Shaping a nanobody against a bacterial DksA C4-type domain-containing protein

A helical aspartate, flanked by a phenylalanine and a tryptophan, placed a negative charge beside an aromatic patch on the target, a bacterial DksA C4-type domain-containing protein. Variants of a nanobody were compared at this site. All structures and binding outcomes described here were computed predictions, and none was measured.

The target sequence was: MDKALEQKLIERWPNWFNTEGDVRDTAMPRGFEHGDGWFDILWRLCVDLEPLVAEFEQAAGCQFEILQVKEKFGELRIHVNHANDAIRERIGVAKEEAYRTCEVCGQPGQRREGGWIKTLCDEHAGAHGEHQGSPEFEQQ

The starting nanobody sequence was: DVQLQESGGGLVQAGGSLRLSCAASGSIDDFFNVGWWRQAPGKEREFVARIYFGEIIKLADSVKGRFTISIDSAENTLALQMNRLKPEDTAVYYCFATSSERYWGQGTQVTVSS

Predicted structure:
Amino acid sequence: MDKALEQKLIERWPNWFNTEGDVRDTAMPRGFEHGDGWFDILWRLCVDLEPLVAEFEQAAGCQFEILQVKEKFGELRIHVNHANDAIRERIGVAKEEAYRTCEVCGQPGQRREGGWIKTLCDEHAGAHGEHQGSPEFEQQ
Amino acid sequence: DVQLQESGGGLVQAGGSLRLSCAASGSIDDFFNVGWWRQAPGKEREFVARIYFGEIIKLADSVKGRFTISIDSAENTLALQMNRLKPEDTAVYYCFATSSERYWGQGTQVTVSS
């Protein structure tokens, strides 16, 4: 994602996005591995998570971290260290929105299977047919 | 409820200019993402321009160098300056503003004649 947009998320929630952590423990030093079209989804997700995470951290005595944010097979994937049901449910809402949102531009989109699987609008689906997708060795 | 109202559309000759404005019923500074989309007849809605946090500007490749997006916080308006207009720019132009939800204006027609 655009580095200026990534920085807005990291600066707003610095305790959640450890960009200086050990890569064995967190993927966040690689940044947000998706297109800009999902920025609004992530921003709204993080705003809604604030009260949920504050309550969870106090009750569980832990520190919440987001360990990875990426696209894989046209899906928004968000991995966290600790979560309760409320946090998992809100993350699920963000993932469902991403299934209907073009990763590149943020207009309505759908899953496209020509070549590598992506979630794209019609405009960007035309350009996708000329791109090589993610390497298959990043599965699992 | 947030209401958005576009103005400044019309008929213009190719090579001409138009300035679109979008007025918001609430403070435009309360939205983290504001911008413009357009829809030509028989086509999907197309991204044109947006501003994140009043700072980070994104333009569609088709309008780079011709269109300028700006916010006037004192007038509480979003603007789109459109220069060197082409017939391909003919569309209904919608402003949008995003906070907890995304809000759309009703649209303004821009028609560029050759």

Residues were numbered sequentially along each chain, without an antibody numbering scheme. The aspartate, target D40, initially met binder N33 in CDR1, Y52 in CDR2 and R102 in CDR3. Binder F32 and F53 covered target F39 and W43, while the framework lay against the target loop around G106.

The first variant combined F32→M and Y52→W. F32 had rested on target F39, D40, W43 and R44, and Y52 had touched target L5 and F39 while hydrogen bonding to D40. Predicted binding was on par with that of the starting design, which was retained. Methionine kept all but the R44 contact, and tryptophan reproduced the tyrosine's interactions, probably because it too offers a ring and a hydrogen bond donor.

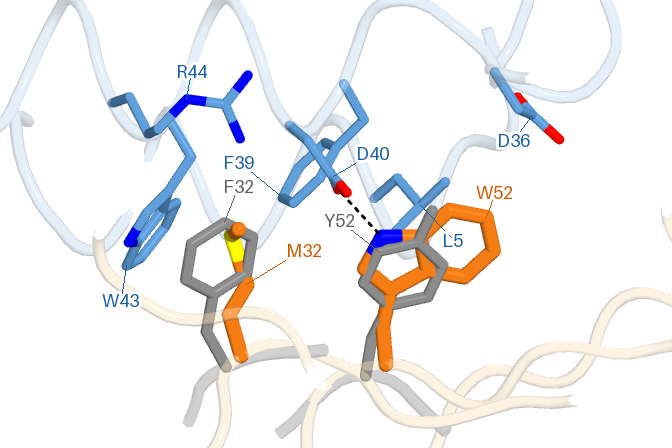
F32→M and Y52→W are shown with old side chains in gray, new ones in orange, and target L5, F39, D40, W43 and R44 in blue. The close-ups each come from a single predicted structure, whose polar contacts are dashed; the text goes by what most predictions agree on, which may be fewer bonds.

The next variant altered CDR2 with R50→V, Y52→M and F53→Q. R50 had hydrogen bonded to the backbone of target C105, Y52 to target D40, and F53 had lain against target K8, F39 and W43. This variant was predicted to perform far worse than the starting design. It could not be placed reliably on the target, plausibly because two rings and two hydrogen bonds were removed together.

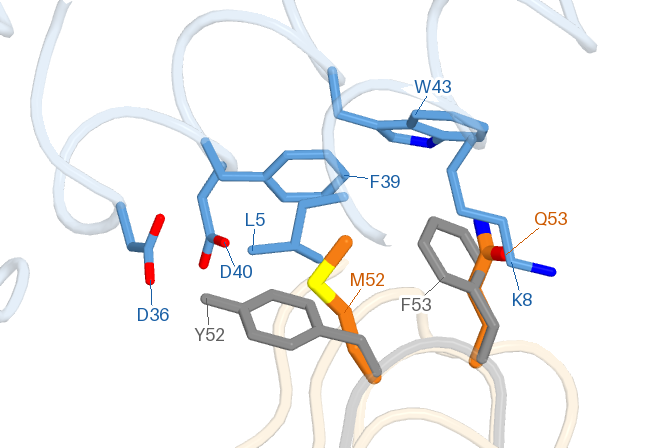
F53→Q and Y52→M are overlaid on the earlier pose near target K8, F39, D40 and W43.

R50→Y and Y52→R exchanged the side chains that bonded to target C105 and D40. The exchange amounted to a large downgrade in modelled binding. No dependable complex emerged, suggesting that these groups mattered through their placement, even though arginine could in principle pair with an aspartate.

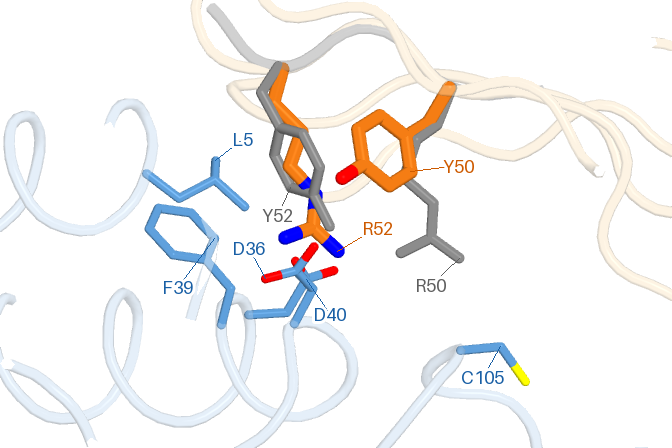
Y52→R and R50→Y are overlaid on the earlier pose near target F39, D40 and C105.

F32→L, E55→D and R102→S changed the CDR1 ring lying on the aromatic patch, a CDR2 salt bridge to target K8 and a CDR3 salt bridge to target D40. The computed verdict was detrimental. D55 preserved its bridge, but L32 no longer reached target R44 and S102 made no lasting contact. Either loss could have accounted for the decline.

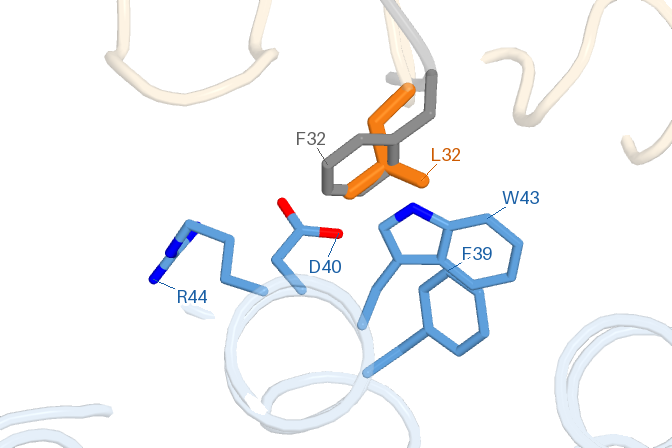
F32→L is shown with target F39, D40, W43 and R44.

D29→S in CDR1, K58→M in CDR2 and S100→R in CDR3 followed. D29 had no persistent partner, K58 formed a salt bridge with target D2, and S100 grazed target R44. Introducing these edits raised predicted affinity, making this the best design so far. M58 lay against target D2 and L5, R100 formed a salt bridge with target D48, and S29 remained unengaged. Both the nonpolar contact and the new charge pair may have contributed.

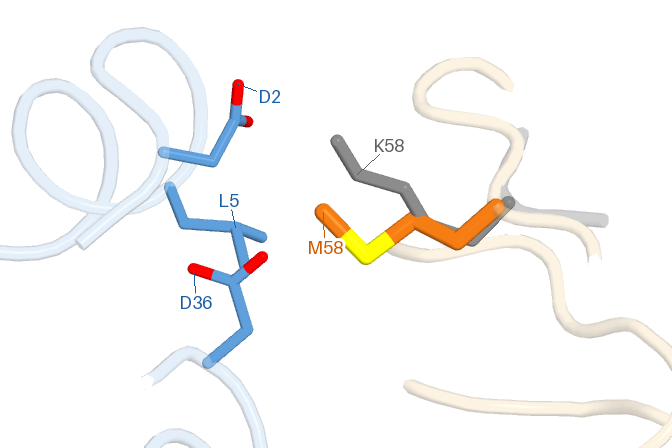
K58→M is shown with target D2, L5 and D36.

On this new background, Y52→L was paired with I56→R. Y52 had contacted target L5, F39 and D40, and I56, also in CDR2, had sat against target A4, L5 and K8. Carrying both edits, the binder was severely impaired in predicted binding. Its position became uncertain, perhaps because leucine could not hydrogen bond to D40 and arginine brought positive charge toward K8.

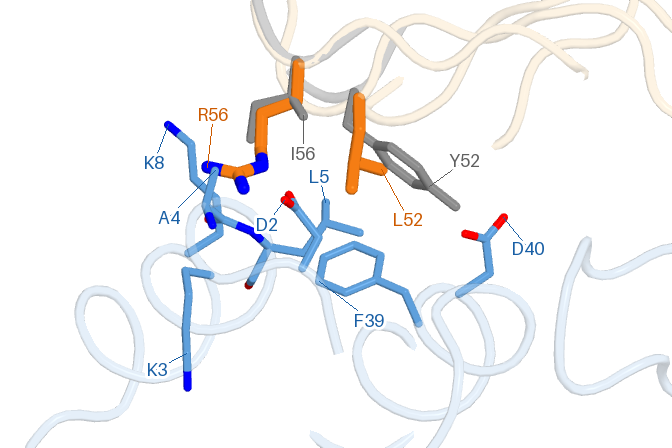
I56→R and Y52→L are overlaid on the earlier pose near target A4, L5, K8, F39 and D40.

Y52→F and I56→P altered the same residues, which faced target D40 and the helix bearing target L5. Predicted binding was far weaker than that of the best design so far, and no trustworthy arrangement was found. Phenylalanine lacks the bonding hydroxyl and proline can distort a backbone, so either edit could have been responsible.

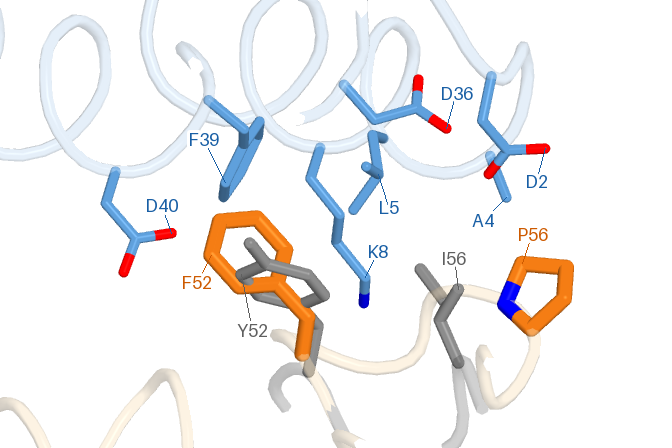
Y52→F and I56→P are overlaid on the earlier pose near target A4, L5, K8, F39 and D40.

N33→L and E55→K replaced a hydrogen bond partner of target D40 and the salt bridge partner of target K8. The variant was expected to perform far worse than the best design so far. No reliable contacts could be read, although lysine may have repelled K8 and leucine may have crowded D40.

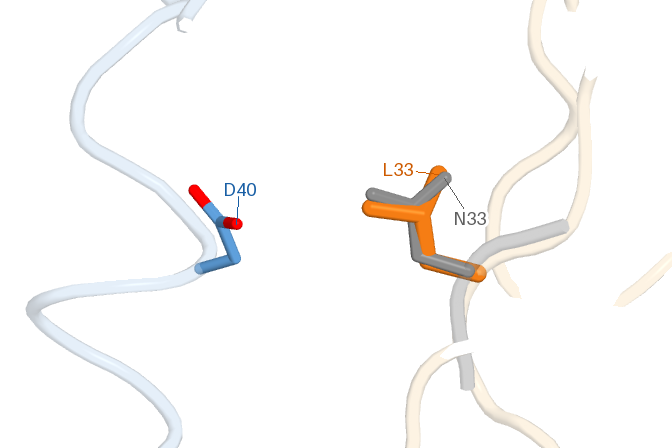
N33→L is shown with target D40.

R50→T and I56→D changed the arginine that reached the backbone of target C105 and the isoleucine covering target A4, L5 and K8. The pair was a steep downgrade in predicted binding and left the complex poorly defined. Threonine was probably too short to reach the loop, and aspartate ill suited to a largely nonpolar contact.

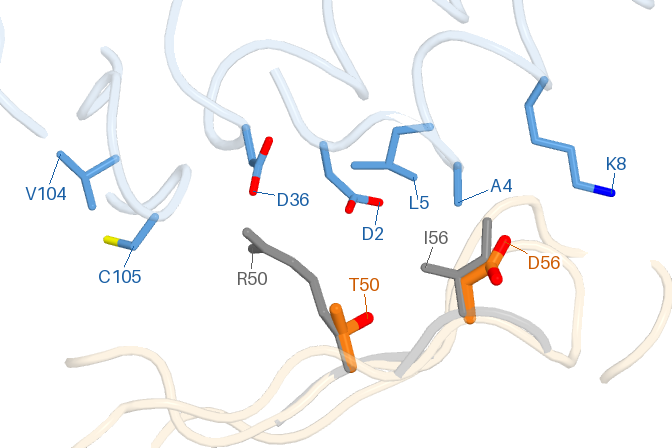
I56→D and R50→T are overlaid on the earlier pose near target A4, L5, K8 and C105.

Another variant carried N33→F, Y52→F and T98→V. N33 and Y52 had both hydrogen bonded to target D40, while T98 in CDR3 brushed target D40 and R44. The combination was predicted to be strongly detrimental. It gave no convincing placement, possibly because the carboxylate of D40 would have faced two rings unable to donate a hydrogen bond.

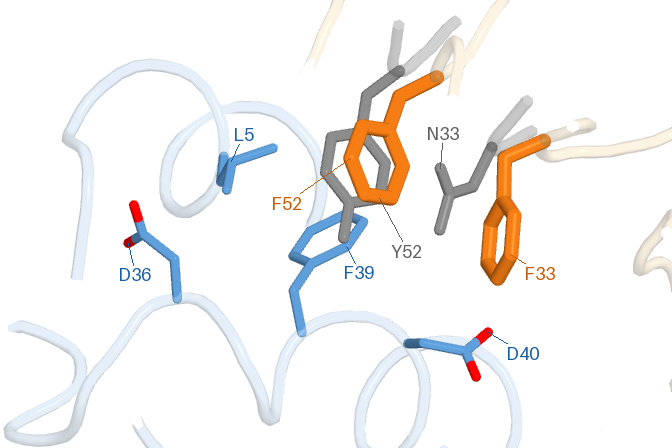
Y52→F and N33→F are shown with target L5, D36, F39 and D40.

Y52→G and S99→T changed the tyrosine lying on target L5, F39 and D40 and a CDR3 serine in glancing contact with target R44. Introducing them sharply lowered predicted affinity. The binder had no well-defined position, and loss of the whole tyrosine side chain seemed the likelier cause, though it was not tested alone.

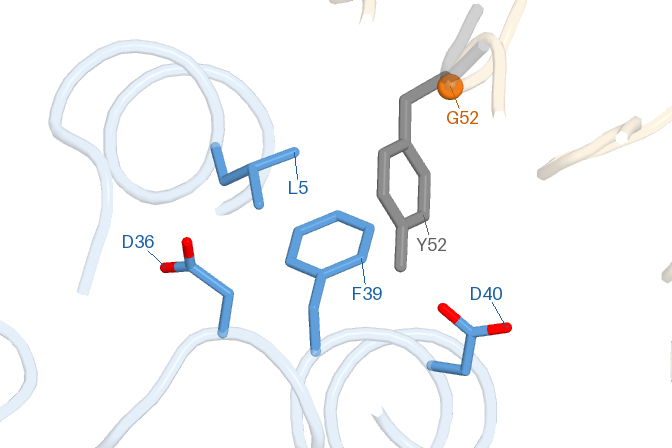
Y52→G is overlaid on the earlier pose near target L5, D36, F39 and D40.

N33→Q, R50→N and Y52→M replaced both hydrogen bond donors to target D40 and the donor to target C105. With these edits, the binder was greatly impaired in modelled binding and could not be confidently positioned. Glutamine and asparagine can still donate hydrogen bonds, but their altered reach may have mattered, as may the missing ring.

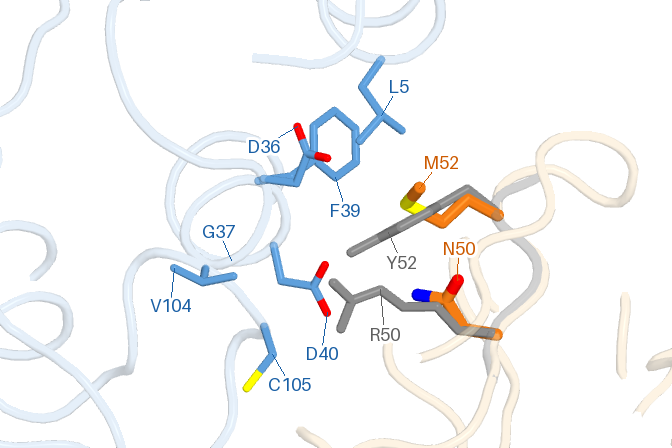
Y52→M and R50→N are overlaid on the earlier pose near target L5, F39, D40 and C105.

T98→I and R102→K both fell in CDR3. In the best design so far, T98 only skimmed target D40 and R44, and R102 only skimmed target D40 and G106. Predicted binding was stronger, and both edits were carried forward. I98 remained in marginal contact, whereas K102 formed a salt bridge with target E97 despite lying near the like charge of target R44. Framework residues E44 and F47 also gained contacts with target D122 and Q107, respectively. The new bridge was a plausible contributor, but its effect was not isolated.

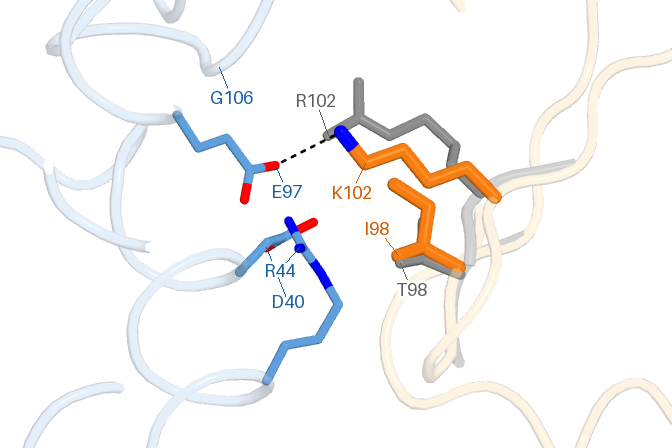
R102→K and T98→I are shown with target D40, R44, E97 and G106.

N33→V and I98→S came next. N33 had pressed against target D40 and hydrogen bonded to it, while I98 lightly touched target D40 and R44. The variant was predicted to perform better and became the best design so far. V33 scarcely met D40, but S98 hydrogen bonded to R44. Binder R100 gained contact with target V47, and binder F47 traded its packing on target C105 and Q107 for a backbone hydrogen bond to Q107. Binder E44 left target D122, and binder D61 approached the like charge of target E123. The new interactions apparently outweighed the lost bond to D40.

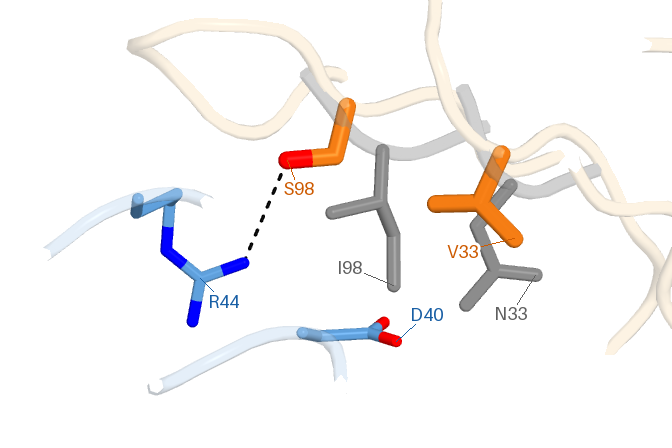
I98→S and N33→V are shown with target D40 and R44.

F32→K and R50→N replaced the ring spanning target F39, D40, W43 and R44 and the arginine bonded to target C105. Together they were a major downgrade in computed binding, with no credible complex. Lysine probably suited the aromatic patch and neighbouring R44 poorly, and asparagine may have fallen short of the loop.

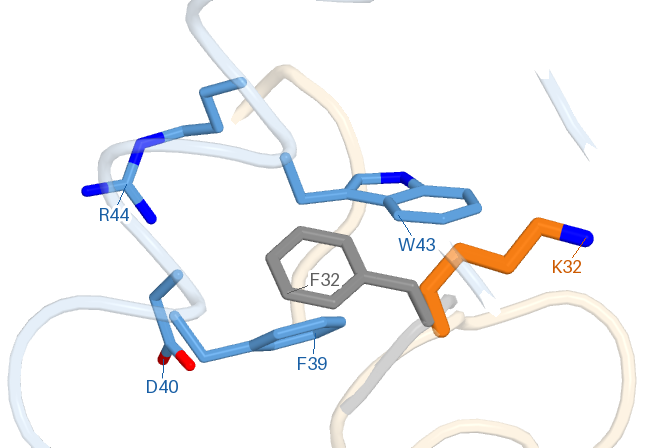
F32→K is overlaid on the earlier pose near target F39, D40, W43 and R44.

V33→K and K102→D changed the valine at the edge of target D40 and the lysine that paired with target E97 near R44. Introducing them lowered predicted affinity. K33 and D102 formed salt bridges with target D40 and R44, respectively, and the CDR3 backbone gained hydrogen bonds to R44. However, D102 sat near the negative D40, the E97 bridge disappeared, and binder F47 and R50 lost their hydrogen bonds to target Q107 and C105. The new charge pairs seemingly did not repay these losses.

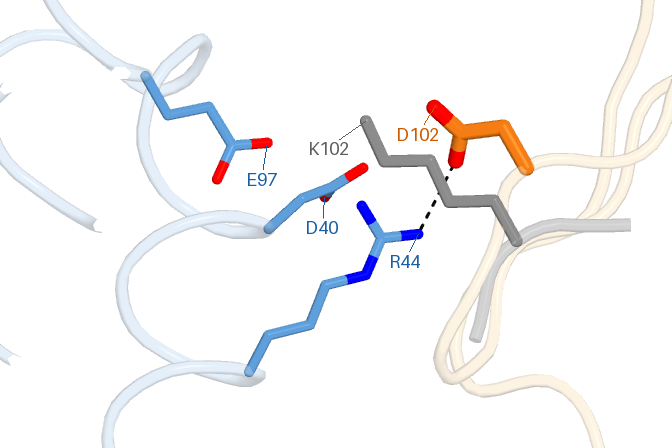
K102→D is shown with target D40, R44 and E97.

V33→A and M58→V shortened a residue that grazed target D40 and one that lay across target D2, L5 and D36. Carrying them, the binder was heavily impaired in predicted binding relative to the best design so far. A33 still grazed D40, but V58 had no sustained contact, and binder S98 lost its hydrogen bond to target R44. Valine probably lacked methionine's reach, although an effect of the alanine could not be excluded.

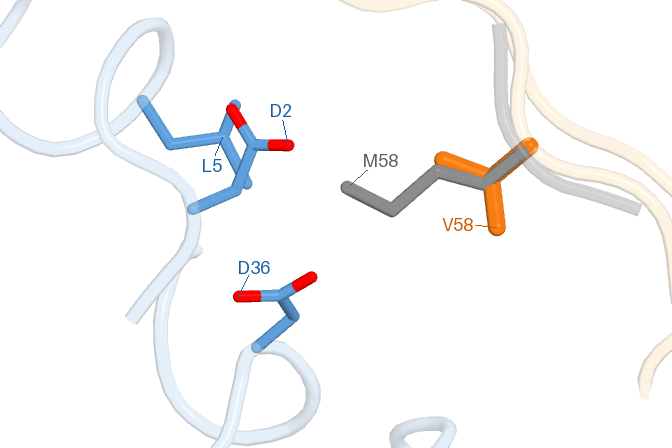
M58→V is shown with target D2, L5 and D36.

The best design overall was therefore the one obtained with N33→V and I98→S. It differed from the start by D29→S, N33→V, K58→M, T98→S, S100→R and R102→K, and was predicted to bind far better, through a confidently modelled interface.

Its sequence was: DVQLQESGGGLVQAGGSLRLSCAASGSISDFFVVGWWRQAPGKEREFVARIYFGEIIMLADSVKGRFTISIDSAENTLALQMNRLKPEDTAVYYCFASSREKYWGQGTQVTVSS

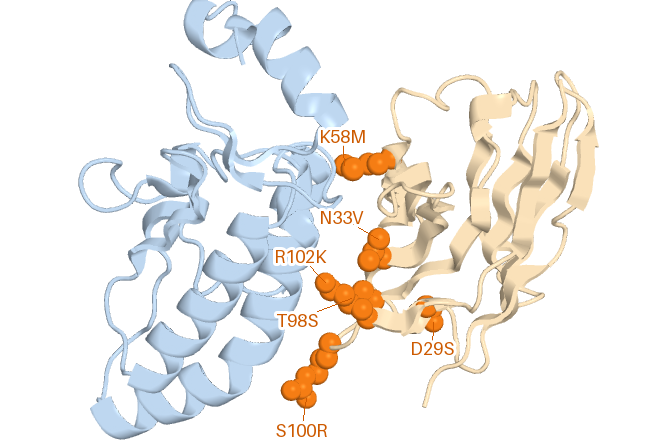
The final complex is shown with the target in pale blue, the binder in pale orange, and side chains that differ from the start as orange spheres.

Taken together, the predictions favored a binder that covered target F39 and W43 with large nonpolar side chains at positions 32 and 53, and offered target D40 an aromatic hydrogen bond donor, tyrosine or tryptophan, at 52. Along the target helix bearing L5 and K8, they favored an acid at 55, a hydrophobic residue at 56 and a long nonpolar one at 58. Binder R50 and F47 held the target loop at C105 and Q107 through hydrogen bonds. In CDR3, the preferred combination was a small hydroxyl at 98 for target R44 and positive charges at 100 and 102 for target D48 and E97. Position 33 accepted valine alongside S98 and did not need to bond to D40.

The predictions disfavored variants that replaced R50, removed the ring or donor at 52, put charge at 32 or 56, shortened 58, or gained salt bridges at the expense of the loop contacts. Because every variant carried several edits, these preferences for individual positions remained inferences.